# Refining an antibody Fv against a bacterial sorting domain

The antibody covers a patch of strands and adjoining loops on a bacterial secretion system C-terminal sorting domain-containing protein. One target loop presents a methionine, a leucine and a glycine, neighbouring strands add more nonpolar surface, and charged side chains lie nearby.

Target sequence: MADAKDNNVFNNFELYQNYPNPFNPTTTVRFFMKEEGNVKLEVYNMLGEKLLDLLDERMSEGNHEVLVDAGNLASGVYIYRLNVNNTFAIAKTMTLLK

Starting Fv: VH: QVQLVQSGAEVKKPGASVKVSCKASGYDFTEYNQHWVRQAPGQGLEYMGWIFPDGLLINYAQKFQGRVTMTRDTSISTVYMEVRRLRSDDTAVYYCATYINHTAVWGQGTLVTVSS VL: DIVMTQSPSSLSASVGDRVTITCRASQNIGDNLHWYQHEPGKAPKLLIYAADKLAGGVTSRFSGSGSGTDFTLTISTLQPEDFATYYCLQAMQLNLTFGGGTKVDIK

This is the structural model for those sequences.
């Protein structure tokens, strides 16, 4: 039997690339939860300043989508970070082109 | 009080490596980028790269790609920046910095001298 | 990488003078331009963020302007503590870059 631990590590939590990217001024961030957990989804600028708190709540298993409205942000590259249960984190970048 | 404290000055020979530590205190280490900048004698500031400690997102400036490695130990709020295959022109003061509440906080700097 | 070109590379001025320093980006960076002051022997200090916003604890003698590719730092009334080197920094891309610096010396 294949090691279920390897499959769970591979599929536990995923953060997908935002779409559209580049975007103006809205984009969708998708992520996957293998099991329910406490989720933070946050946006940072390249200096590292947190600009948006998109989610801070308990989320069920499955796929989730969050609309990001960056209307008040300048063009540039931004970091978005998924944090689950304060123990797992994934970050990616997105490009705002106004 | 937000503070970044760096390890002490080092003298190295060409070809060696150096690892500079930067310990953060007074803020949530996991929520802010840490930036690395150096200044060679008589030169301007040179950007080296940044690390986002939570989530393992790291970017190195192209000049340093392949020679610089950043790691972190979140249990002691510390980032390590290593430069490998040192050359004499790597002699510089190395700074870590973070940007919090529209203010930049810098470490005190670490002089690394590379000489034969 | 985005190239940041500062001018002048150096200048001489007297206490009380108005000083203007420019920074030009090789491509449009919106307002992703930050200004630093650096005295030898000290860590750099953030003066202006996001092109025109004053950093915390910075005297209002400093101001920034511009967007896109052309940016200006102004010191309205130069003080003895302002003799330093000034750098612009772009944070538009993953790889941040500094300008070459402008040294402000006493005349």
């Amino acid at each position: 039997m294949a090691d279920a631990k390897d499959n769970n590590v591979f599929n536990n939590f995923e953060l997908y690339q935002n779409y559209p990217n580049p975007f103006n001024p809205t984009t969708t961030v998708r992520f996957f939860m293998k099991e329910e957990g406490n989720v933070k989804l946050e946006v940072y600028n390249m200096l590292g300043e947190k600009l948006l708190d998109l989610l801070d709540e308990r989320m069920s298993e499955g796929n989730h989508e969050v609309l990001v409205d960056a209307g008040n942000l300048a063009s540039g590259v931004y970091i978005y970070r998924l944090n689950v249960n304060n123990t797992f984190a994934i970050a990616k970048t997105m490009t705002l082109l106004k | 009080q937000v503070q970044l404290v760096q390890s002490g000055a080092e003298v190295k020979k060409p070809g060696a490596s150096v690892k500079v530590s930067c310990k953060a205190s007074g803020y949530d280490f996991t929520e802010y980028n840490q930036h690395w900048v150096r200044q060679a004698p008589g030169q301007g500031l040179e950007y080296m790269g940044w690390i986002f400690p939570d989530g393992l997102l790291i970017n190195y400036a192209q000049k340093f790609q392949g020679r610089v490695t950043m790691t972190r130990d979140t249990s002691i709020s510390t980032v390590y920046m290593e430069v490998r295959r040192l050359r004499s022109d790597d002699t510089a003061v190395y700074y870590c910095a973070t940007y919090i509440n529209h203010t930049a906080v810098w470490g005190q700097g670490t002089l690394v001298t590379v000489s034969s | 990488d985005i190239v940041m070109t500062q001018s002048p590379s150096s200048l001489s001025a007297s206490v009380g003078d108005r000083v203007t320093i420019t920074c030009r980006a090789s491509q449009n960076i919106g307002d992703n331009l930050h200004w630093y002051q650096h005295e030898p022997g000290k860590a750099p200090k953030l003066l202006i963020y996001a092109a025109d916003k004053l950093a915390g604890g910075v005297t209002s003698r400093f101001s920034g302007s511009g967007s896109g590719t052309d940016f200006t730092l102004t010191i309205s009334t130069l003080q003895p503590e302002d003799f330093a080197t000034y750098y612009c920094l772009q944070a538009m891309q993953l790889n941040l870059t500094f300008g070459g610096g402008t040294k402000v010396d006493i005349k």

All structures and binding outcomes here are computed predictions, and none comes from a laboratory measurement. Numbering is sequential along each chain, with no antibody scheme applied. Antibody residues are labelled heavy-chain or light-chain, and unlabelled residues belong to the target.

At the start, several of the antibody's binding loops (CDRs) converge on target Leu47, while heavy-chain Trp50 rests against Met46 and Ile79. Each mutant is made from the template, meaning the best design so far, and replaces it only by ranking higher.

## Heavy-chain E31S/N33K/L57F

In CDR-H1, heavy-chain Glu31 forms a salt bridge with Lys50, and heavy-chain Asn33 lies against Leu47 and Gly48. In CDR-H2, heavy-chain Leu57 contacts Ile79 and Ala91.

The mutant ranks lower. Its pose is too uncertain for contacts to explain why.

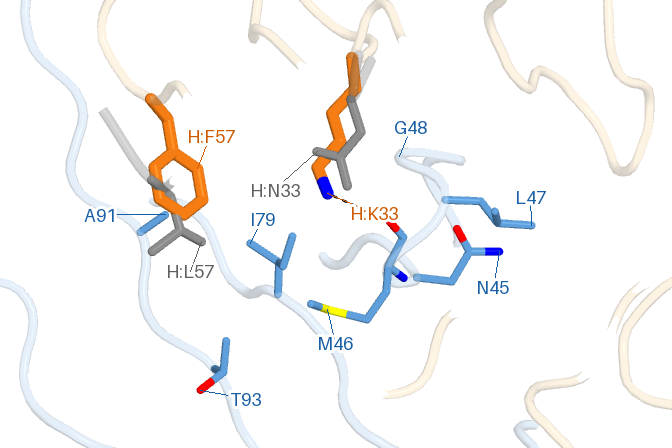
Heavy-chain N33K/L57F near target Leu47, Gly48, Ile79 and Ala91, with old side chains gray, new ones orange and target residues blue. The close-ups each come from a single predicted structure, whose polar contacts are dashed; some don't hold up in repeat predictions, and the text doesn't count them.

## Heavy-chain N33F and light-chain N32H/A91S

Heavy-chain Asn33 touches Leu47 and Gly48. Light-chain Asn32, in CDR-L1, hydrogen-bonds to the Ser75 backbone, and light-chain Ala91, in CDR-L3, meets Leu47.

The modelled interface improves, making this the template. Heavy-chain Phe33 reaches Ile79 and forms a backbone hydrogen bond with Gly48. Light-chain His32 keeps the Ser75 bond and adds Gly76, while light-chain Ser91 still meets Leu47. The added packing plausibly outweighs a lost hydrogen bond between heavy-chain His102 and Glu49.

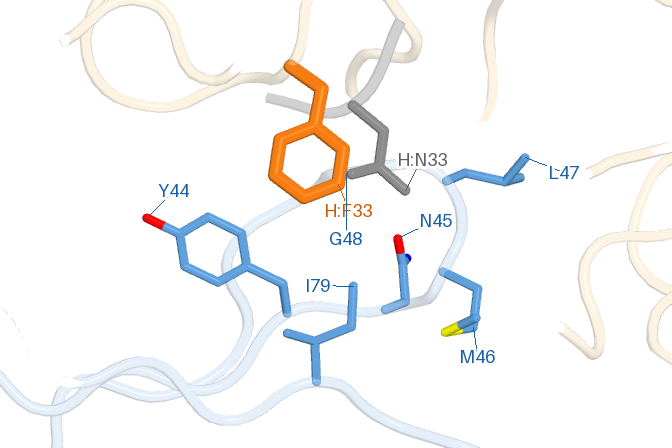
Heavy-chain N33F beside target Leu47, Gly48 and Ile79.

## Heavy-chain D54N/L57Y and light-chain N95H

Heavy-chain Asp54, in CDR-H2, forms a salt bridge with Arg81, and heavy-chain Leu57 touches Ala91. Light-chain Asn95 has no consistent target contact.

This mutant ranks below the template. Heavy-chain Asn54 hydrogen-bonds to Arg81, heavy-chain Tyr57 covers Ile79 and Ala91, and light-chain His95 stays unengaged. Heavy-chain Glu31 now approaches Glu42, so a lost charge pair together with new repulsion may be responsible.

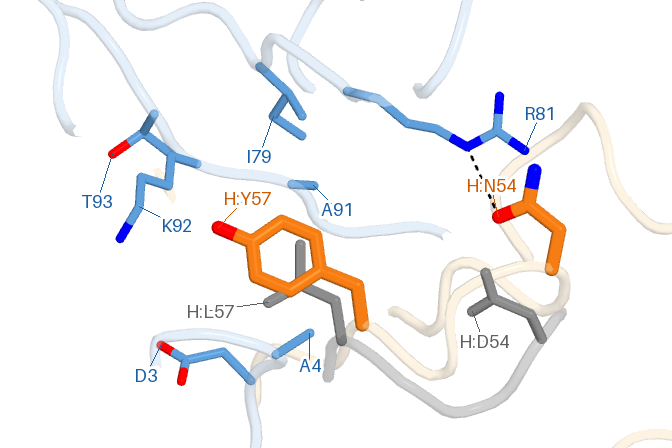
Heavy-chain D54N/L57Y near target Ile79, Arg81 and Ala91, with the old binder laid onto the new pose.

## Heavy-chain E31D/Y32T and light-chain Q93A

Heavy-chain Glu31 pairs with Lys50, heavy-chain Tyr32 leans on Glu49, and light-chain Gln93 grazes Met46.

The ranking is about level, and the template stays. The shorter side chains only brush Tyr44, Gly48 and Met46, respectively, which suggests that the Lys50 salt bridge contributes little.

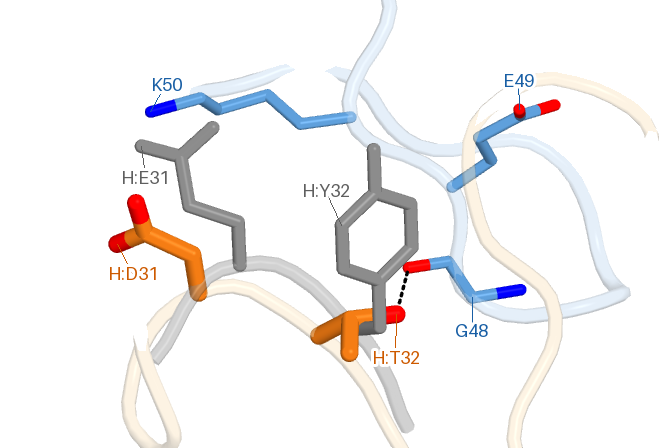
Heavy-chain E31D/Y32T beside target Gly48, Glu49 and Lys50.

## Heavy-chain H35I and light-chain L94I

Heavy-chain His35 packs against Leu47 and hydrogen-bonds to its backbone. Light-chain Leu94 contacts Met46, Ile79 and Thr93.

The modelled interface deteriorates. In a shifted pose, heavy-chain Ile35 has no stable contact and light-chain Ile94 loses Ile79. An isoleucine side chain cannot replace histidine's hydrogen bond, a likely cost, although either mutation could matter.

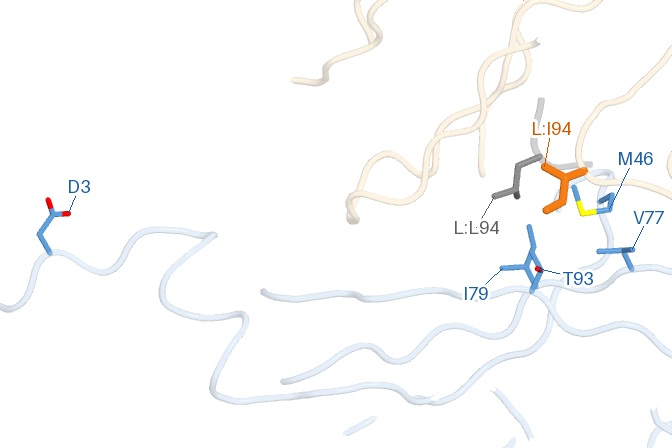
Light-chain L94I among target Met46, Val77, Ile79 and Thr93.

## Heavy-chain N59L and light-chain S91M/M92I

Heavy-chain Asn59 makes no lasting contact. Light-chain Ser91 sits against Leu47, and light-chain Met92 against Val77.

The result ranks lower. Light-chain Met91 still meets Leu47 and light-chain Ile92 forms a backbone hydrogen bond with Val77, but heavy-chain His35 loses its hold on Leu47. The long methionine may crowd the space around that leucine.

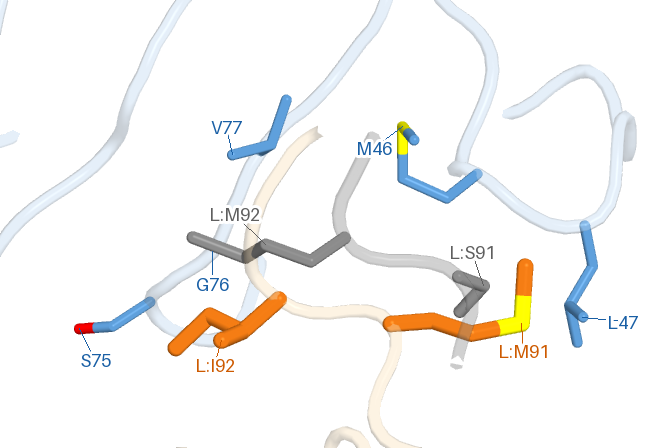
Light-chain S91M/M92I near target Met46, Leu47 and Val77.

## Heavy-chain E31T/F33S and light-chain L96M

Heavy-chain Glu31 pairs with Lys50, heavy-chain Phe33 covers Gly48 and Ile79, and light-chain Leu96 skims Met46 and Leu47.

The modelled interface deteriorates. Heavy-chain Thr31 bonds backbone to backbone with Lys50, and light-chain Met96 remains marginal. Heavy-chain Ser33 adds a hydrogen bond to Gly48 but gives up Ile79, while light-chain Ser91 loses Leu47. The new polar bonds seem not to repay the lost packing.

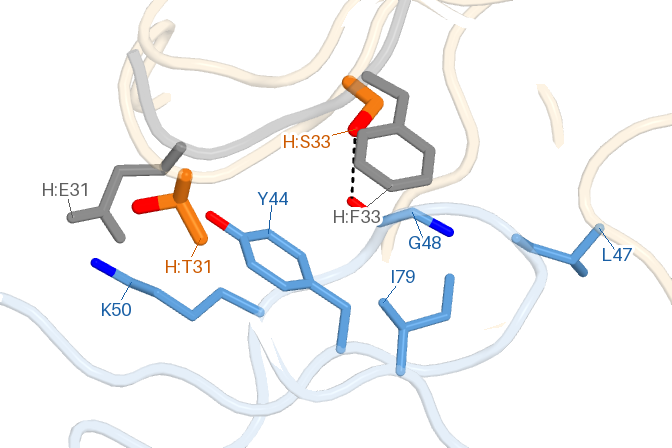
Heavy-chain E31T/F33S near target Gly48, Lys50 and Ile79.

## Heavy-chain T30N/D54N

Heavy-chain Thr30, in CDR-H1, has no regular partner, while heavy-chain Asp54 holds its salt bridge to Arg81.

The mutant ranks higher and becomes the template. The pose shifts, and both new asparagines hydrogen-bond to Arg81 through their backbones. Heavy-chain Glu31 takes over the salt bridge and bonds to Tyr44, despite lying near the like-charged Glu42. This network probably explains the gain, since the earlier mutant containing D54N gains no replacement salt bridge.

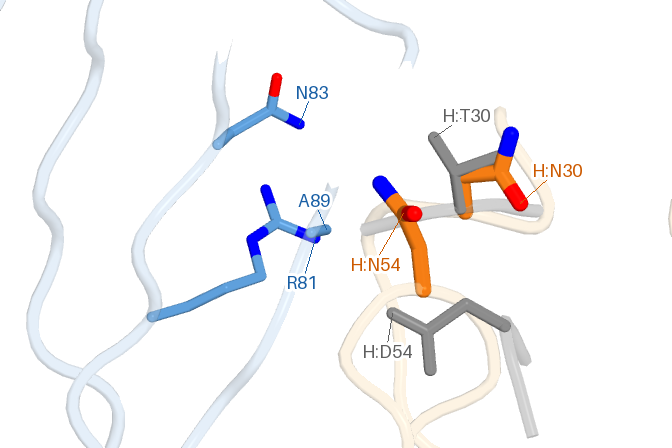
Heavy-chain T30N/D54N near target Arg81, Asn83 and Ala89, with the old binder laid onto the new pose.

## Light-chain S91T/L94M

Light-chain Ser91 now only grazes Met46 and Leu47, while light-chain Leu94 sits among Met46, Val77 and Thr93.

This pair ranks lower. Light-chain Thr91 gains packing against Leu47, but light-chain Met94 loses Val77, and a backbone bond between heavy-chain Gly55 and target Ala91 disappears. Leucine's shape may suit this patch better than that of methionine or isoleucine.

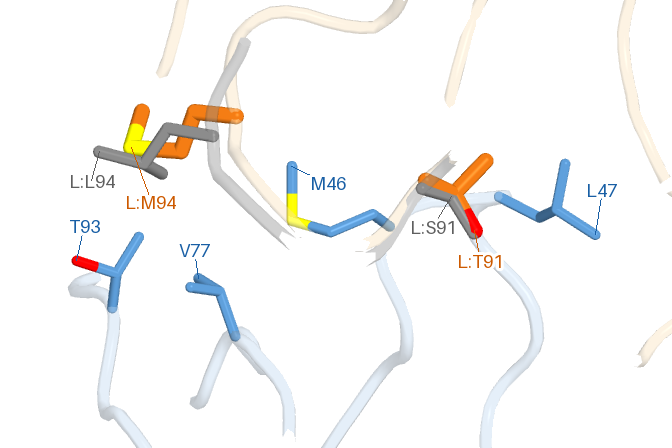
Light-chain S91T/L94M beside target Met46, Leu47, Val77 and Thr93.

## Heavy-chain L56S/Y99L and light-chain H32D

Heavy-chain Leu56 brushes Ala89, and heavy-chain Tyr99, in CDR-H3, lies against Leu47 and Glu49. Light-chain His32 bonds to the Ser75 backbone.

The mutant ranks far lower and yields no reliable pose. Removing two contacting rings may be costly, but there are no dependable contacts to confirm this.

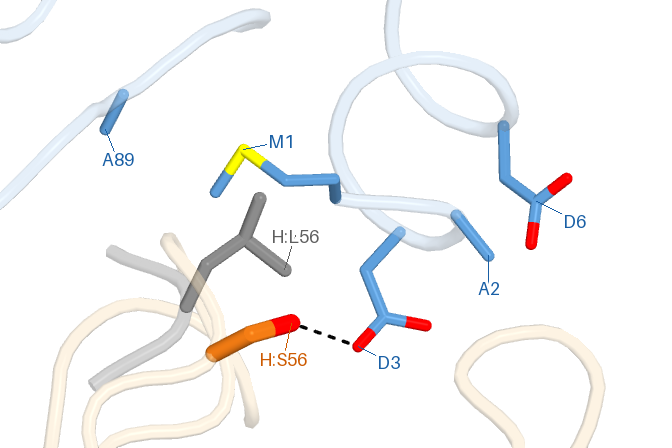
Heavy-chain L56S near target Ala2, Asp3 and Ala89.

## Heavy-chain H102K and light-chain Q93N

Both old residues are peripheral: heavy-chain His102 just reaches Glu49, and light-chain Gln93 skims Met46 and Val77.

The mutant ranks higher, and both mutations carry forward. Heavy-chain Lys102 has no persistent contact and light-chain Asn93 skims the same residues, so the contacts leave this gain unexplained.

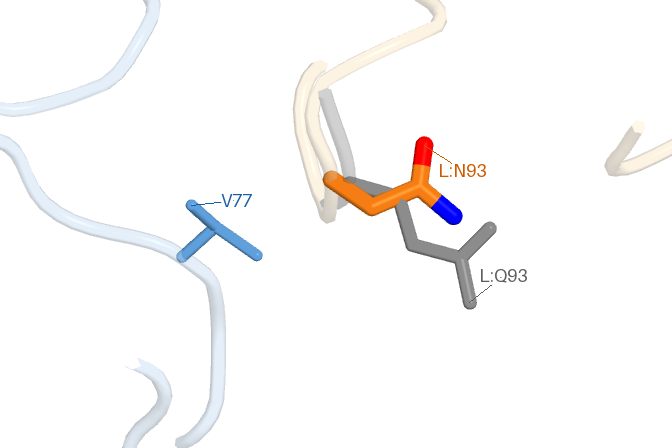
Light-chain Q93N beside target Val77.

## Heavy-chain F52M and light-chain S91A/M92Y

Heavy-chain Phe52, in CDR-H2, spans Tyr44, Ile79, Arg81 and Ala91. Light-chain Ser91 grazes Met46, and light-chain Met92 covers Ser75 and Gly76 while bonding backbone to backbone with Val77.

The modelled interface improves, giving a new template. Heavy-chain Met52 keeps all those partners except Ala91, light-chain Ala91 packs against Met46, and light-chain Tyr92 preserves its predecessor's contacts. Heavy-chain Glu31 and heavy-chain Gly55 lose hydrogen bonds to Tyr44 and target Ala91, respectively. A better nonpolar fit may compensate, but no single mutation can be credited.

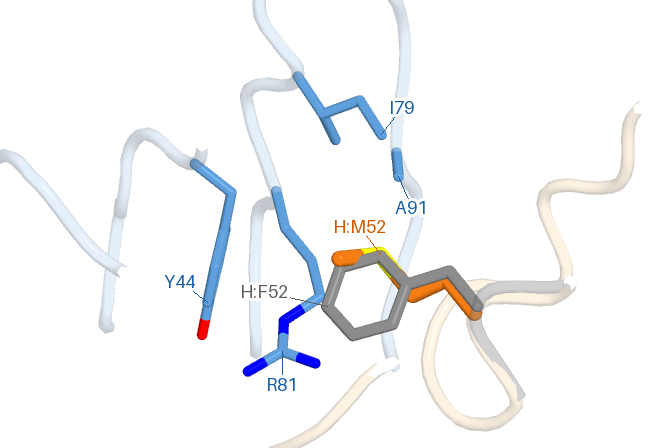
Heavy-chain F52M among target Tyr44, Ile79, Arg81 and Ala91.

## Heavy-chain D28T and light-chain A91S

Heavy-chain Asp28 has no stable target contact, and light-chain Ala91 rests on Met46.

The ranking is essentially unchanged, so the template is kept. Heavy-chain Thr28 stays unengaged, while light-chain Ser91 brushes Met46 and Leu47. That light-chain position apparently accepts either small residue.

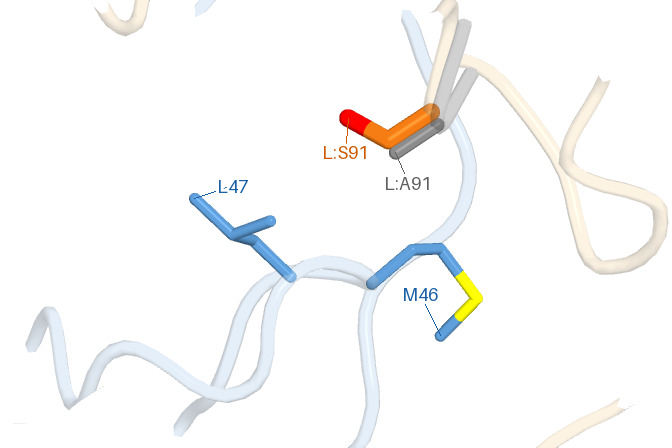
Light-chain A91S beside target Met46 and Leu47.

## Heavy-chain Y99W and light-chain Y49W/L94F

Heavy-chain Tyr99 packs against Leu47 and Glu49, which light-chain Tyr49 only grazes from the framework. Light-chain Leu94 contacts Met46, Val77 and Thr93.

With these larger side chains, the modelled interface deteriorates. Heavy-chain Trp99 keeps both partners and light-chain Trp49 settles against Glu49, but light-chain Phe94 merely skims Met46 and Val77. Losing leucine's fit is again a plausible cause.

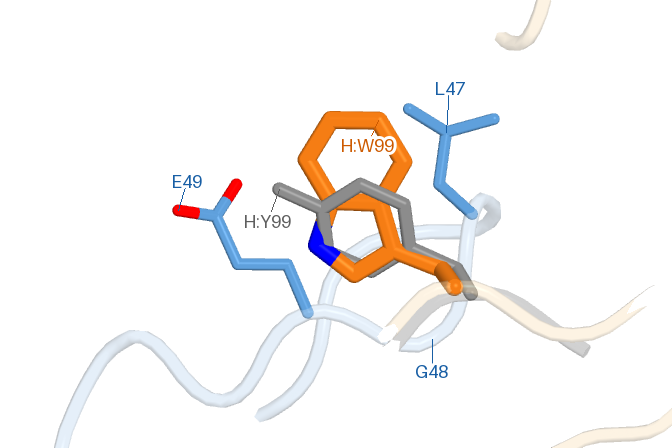
Heavy-chain Y99W beside target Leu47, Gly48 and Glu49.

## Heavy-chain L57P and light-chain Y49L/L96H

Heavy-chain Leu57 lies against Ile79, Ala91 and Lys92. Light-chain Tyr49 grazes Leu47 and Glu49, and light-chain Leu96 contacts Met46.

The mutant ranks far lower. Heavy-chain Pro57 retains only Ala91, light-chain Leu49 stays marginal, and light-chain His96 adds a bond to the Met46 backbone. Heavy-chain residues Asn30, Trp50 and Met52 lose Arg81, Met46 and Tyr44, respectively. Proline may distort CDR-H2, or histidine may disturb the packing around Met46.

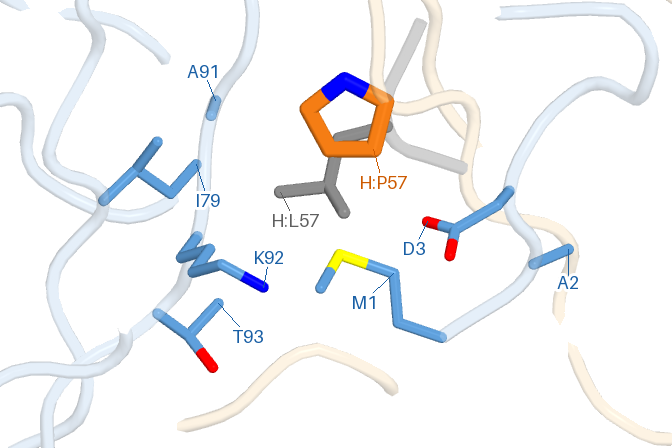
Heavy-chain L57P near target Ile79, Ala91 and Lys92.

## Heavy-chain F33A/N54G/L57Y

Heavy-chain Phe33 covers Tyr44, Gly48 and Ile79, the backbone of heavy-chain Asn54 bonds to Arg81, and heavy-chain Leu57 meets Ile79, Ala91 and Lys92.

The modelled interface deteriorates sharply. Heavy-chain Gly54 keeps the backbone bond, but heavy-chain Ala33 only brushes Leu47 and Gly48, and heavy-chain Tyr57 lies on Ala91 and Thr93. Heavy-chain Met52 also leaves Ile79, so uncovering this nonpolar residue is a likely cost.

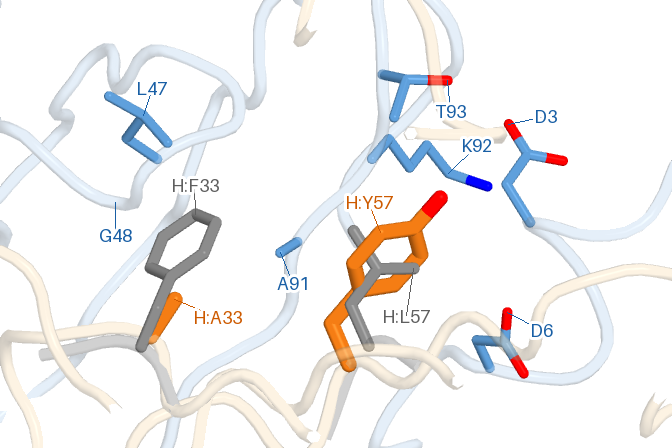
Heavy-chain F33A/L57Y near target Leu47, Gly48, Ala91 and Thr93.

## Heavy-chain N54D/I58T

Heavy-chain Asn54 bonds to Arg81 through its backbone, while heavy-chain Ile58 has no consistent contact.

This mutant ranks far below the template. Heavy-chain Asp54 restores its salt bridge to Arg81, heavy-chain Lys102 gains one with Glu49, and heavy-chain Thr58 grazes Ala2. However, heavy-chain Trp50 loses Met46, heavy-chain Leu57 loses Ile79, and light-chain His32 loses a hydrogen bond to Tyr78. These losses appear to outweigh the charge pairs.

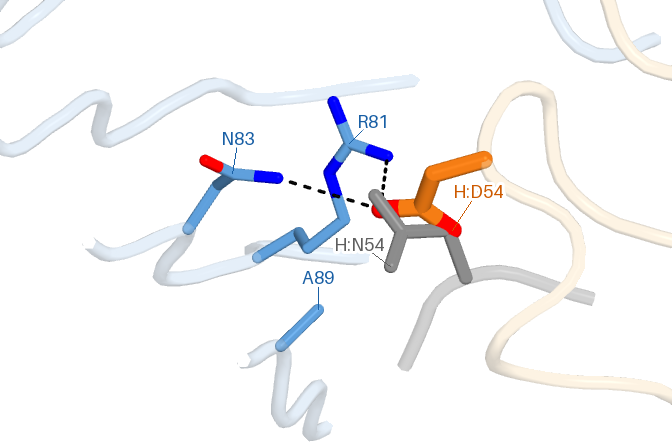
Heavy-chain N54D beside target Arg81, Asn83 and Ala89.

## Heavy-chain N54D and light-chain D31N

Heavy-chain Asn54 again starts with its backbone bond to Arg81, and light-chain Asp31, in CDR-L1, just reaches Ala74.

The modelled interface deteriorates. Light-chain Asn31 remains peripheral. Heavy-chain Asp54 pairs with Arg81 in a shifted pose, while heavy-chain Asn30 and heavy-chain Glu31 both lose that arginine. The aspartate may compete with CDR-H1 for Arg81. Both N54D mutants point against it, although neither tests it alone.

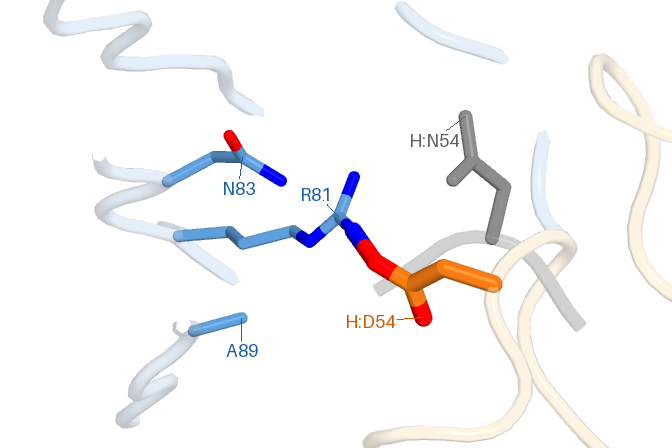
Heavy-chain N54D near target Arg81, Asn83 and Ala89, with the old binder laid onto the new pose.

## The final design

The best design carries heavy-chain T30N/N33F/F52M/D54N/H102K and light-chain N32H/M92Y/Q93N. It ranks far higher than the starting Fv, and its interface is predicted with confidence.

Final Fv: VH: QVQLVQSGAEVKKPGASVKVSCKASGYDFNEYFQHWVRQAPGQGLEYMGWIMPNGLLINYAQKFQGRVTMTRDTSISTVYMEVRRLRSDDTAVYYCATYINKTAVWGQGTLVTVSS VL: DIVMTQSPSSLSASVGDRVTITCRASQNIGDHLHWYQHEPGKAPKLLIYAADKLAGGVTSRFSGSGSGTDFTLTISTLQPEDFATYYCLQAYNLNLTFGGGTKVDIK

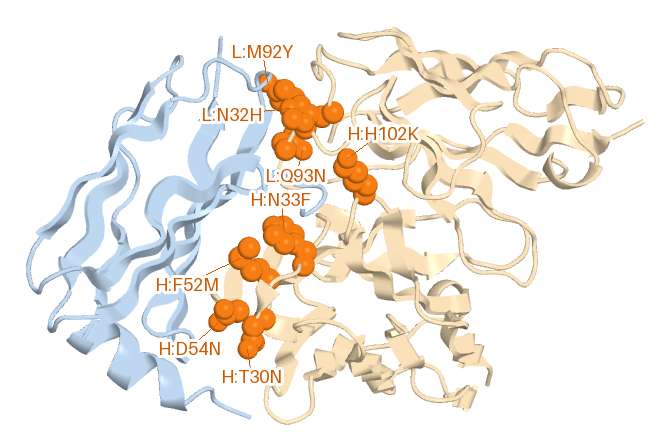
The final complex, with the target pale blue, the binder pale orange and side chains that differ from the start as orange spheres.

## What this target wants from a binder

The predictions favor close nonpolar coverage of Met46, Leu47 and Ile79. Heavy-chain residues Phe33, Trp50, Met52 and Leu57 surround Ile79 with aromatic and aliphatic side chains, and light-chain residues Leu94 and Leu96 cover Met46. Leu47 is held by rings: light-chain His34, heavy-chain Tyr99 and heavy-chain His35, which also bonds to its backbone. Shape appears important, with leucine favored at light-chain 94 and alanine or serine at light-chain 91.

The favored polar contacts rely heavily on backbone atoms. Light-chain His32 bonds to the Ser75 backbone and to Tyr78, and light-chain Tyr92 pairs backbones with Val77. Arg81 is best served by heavy-chain Glu31 together with the backbones of neutral residues at heavy-chain 30 and 54.

Because mutations come in groups, the warnings are inferences. The predictions disfavor small residues at heavy-chain 33, loss of heavy-chain His35, aspartate at heavy-chain 54, proline or aromatics at heavy-chain 57, and bulk at light-chain 91. They also argue against gaining a hydrogen bond or salt bridge at the expense of the central nonpolar packing.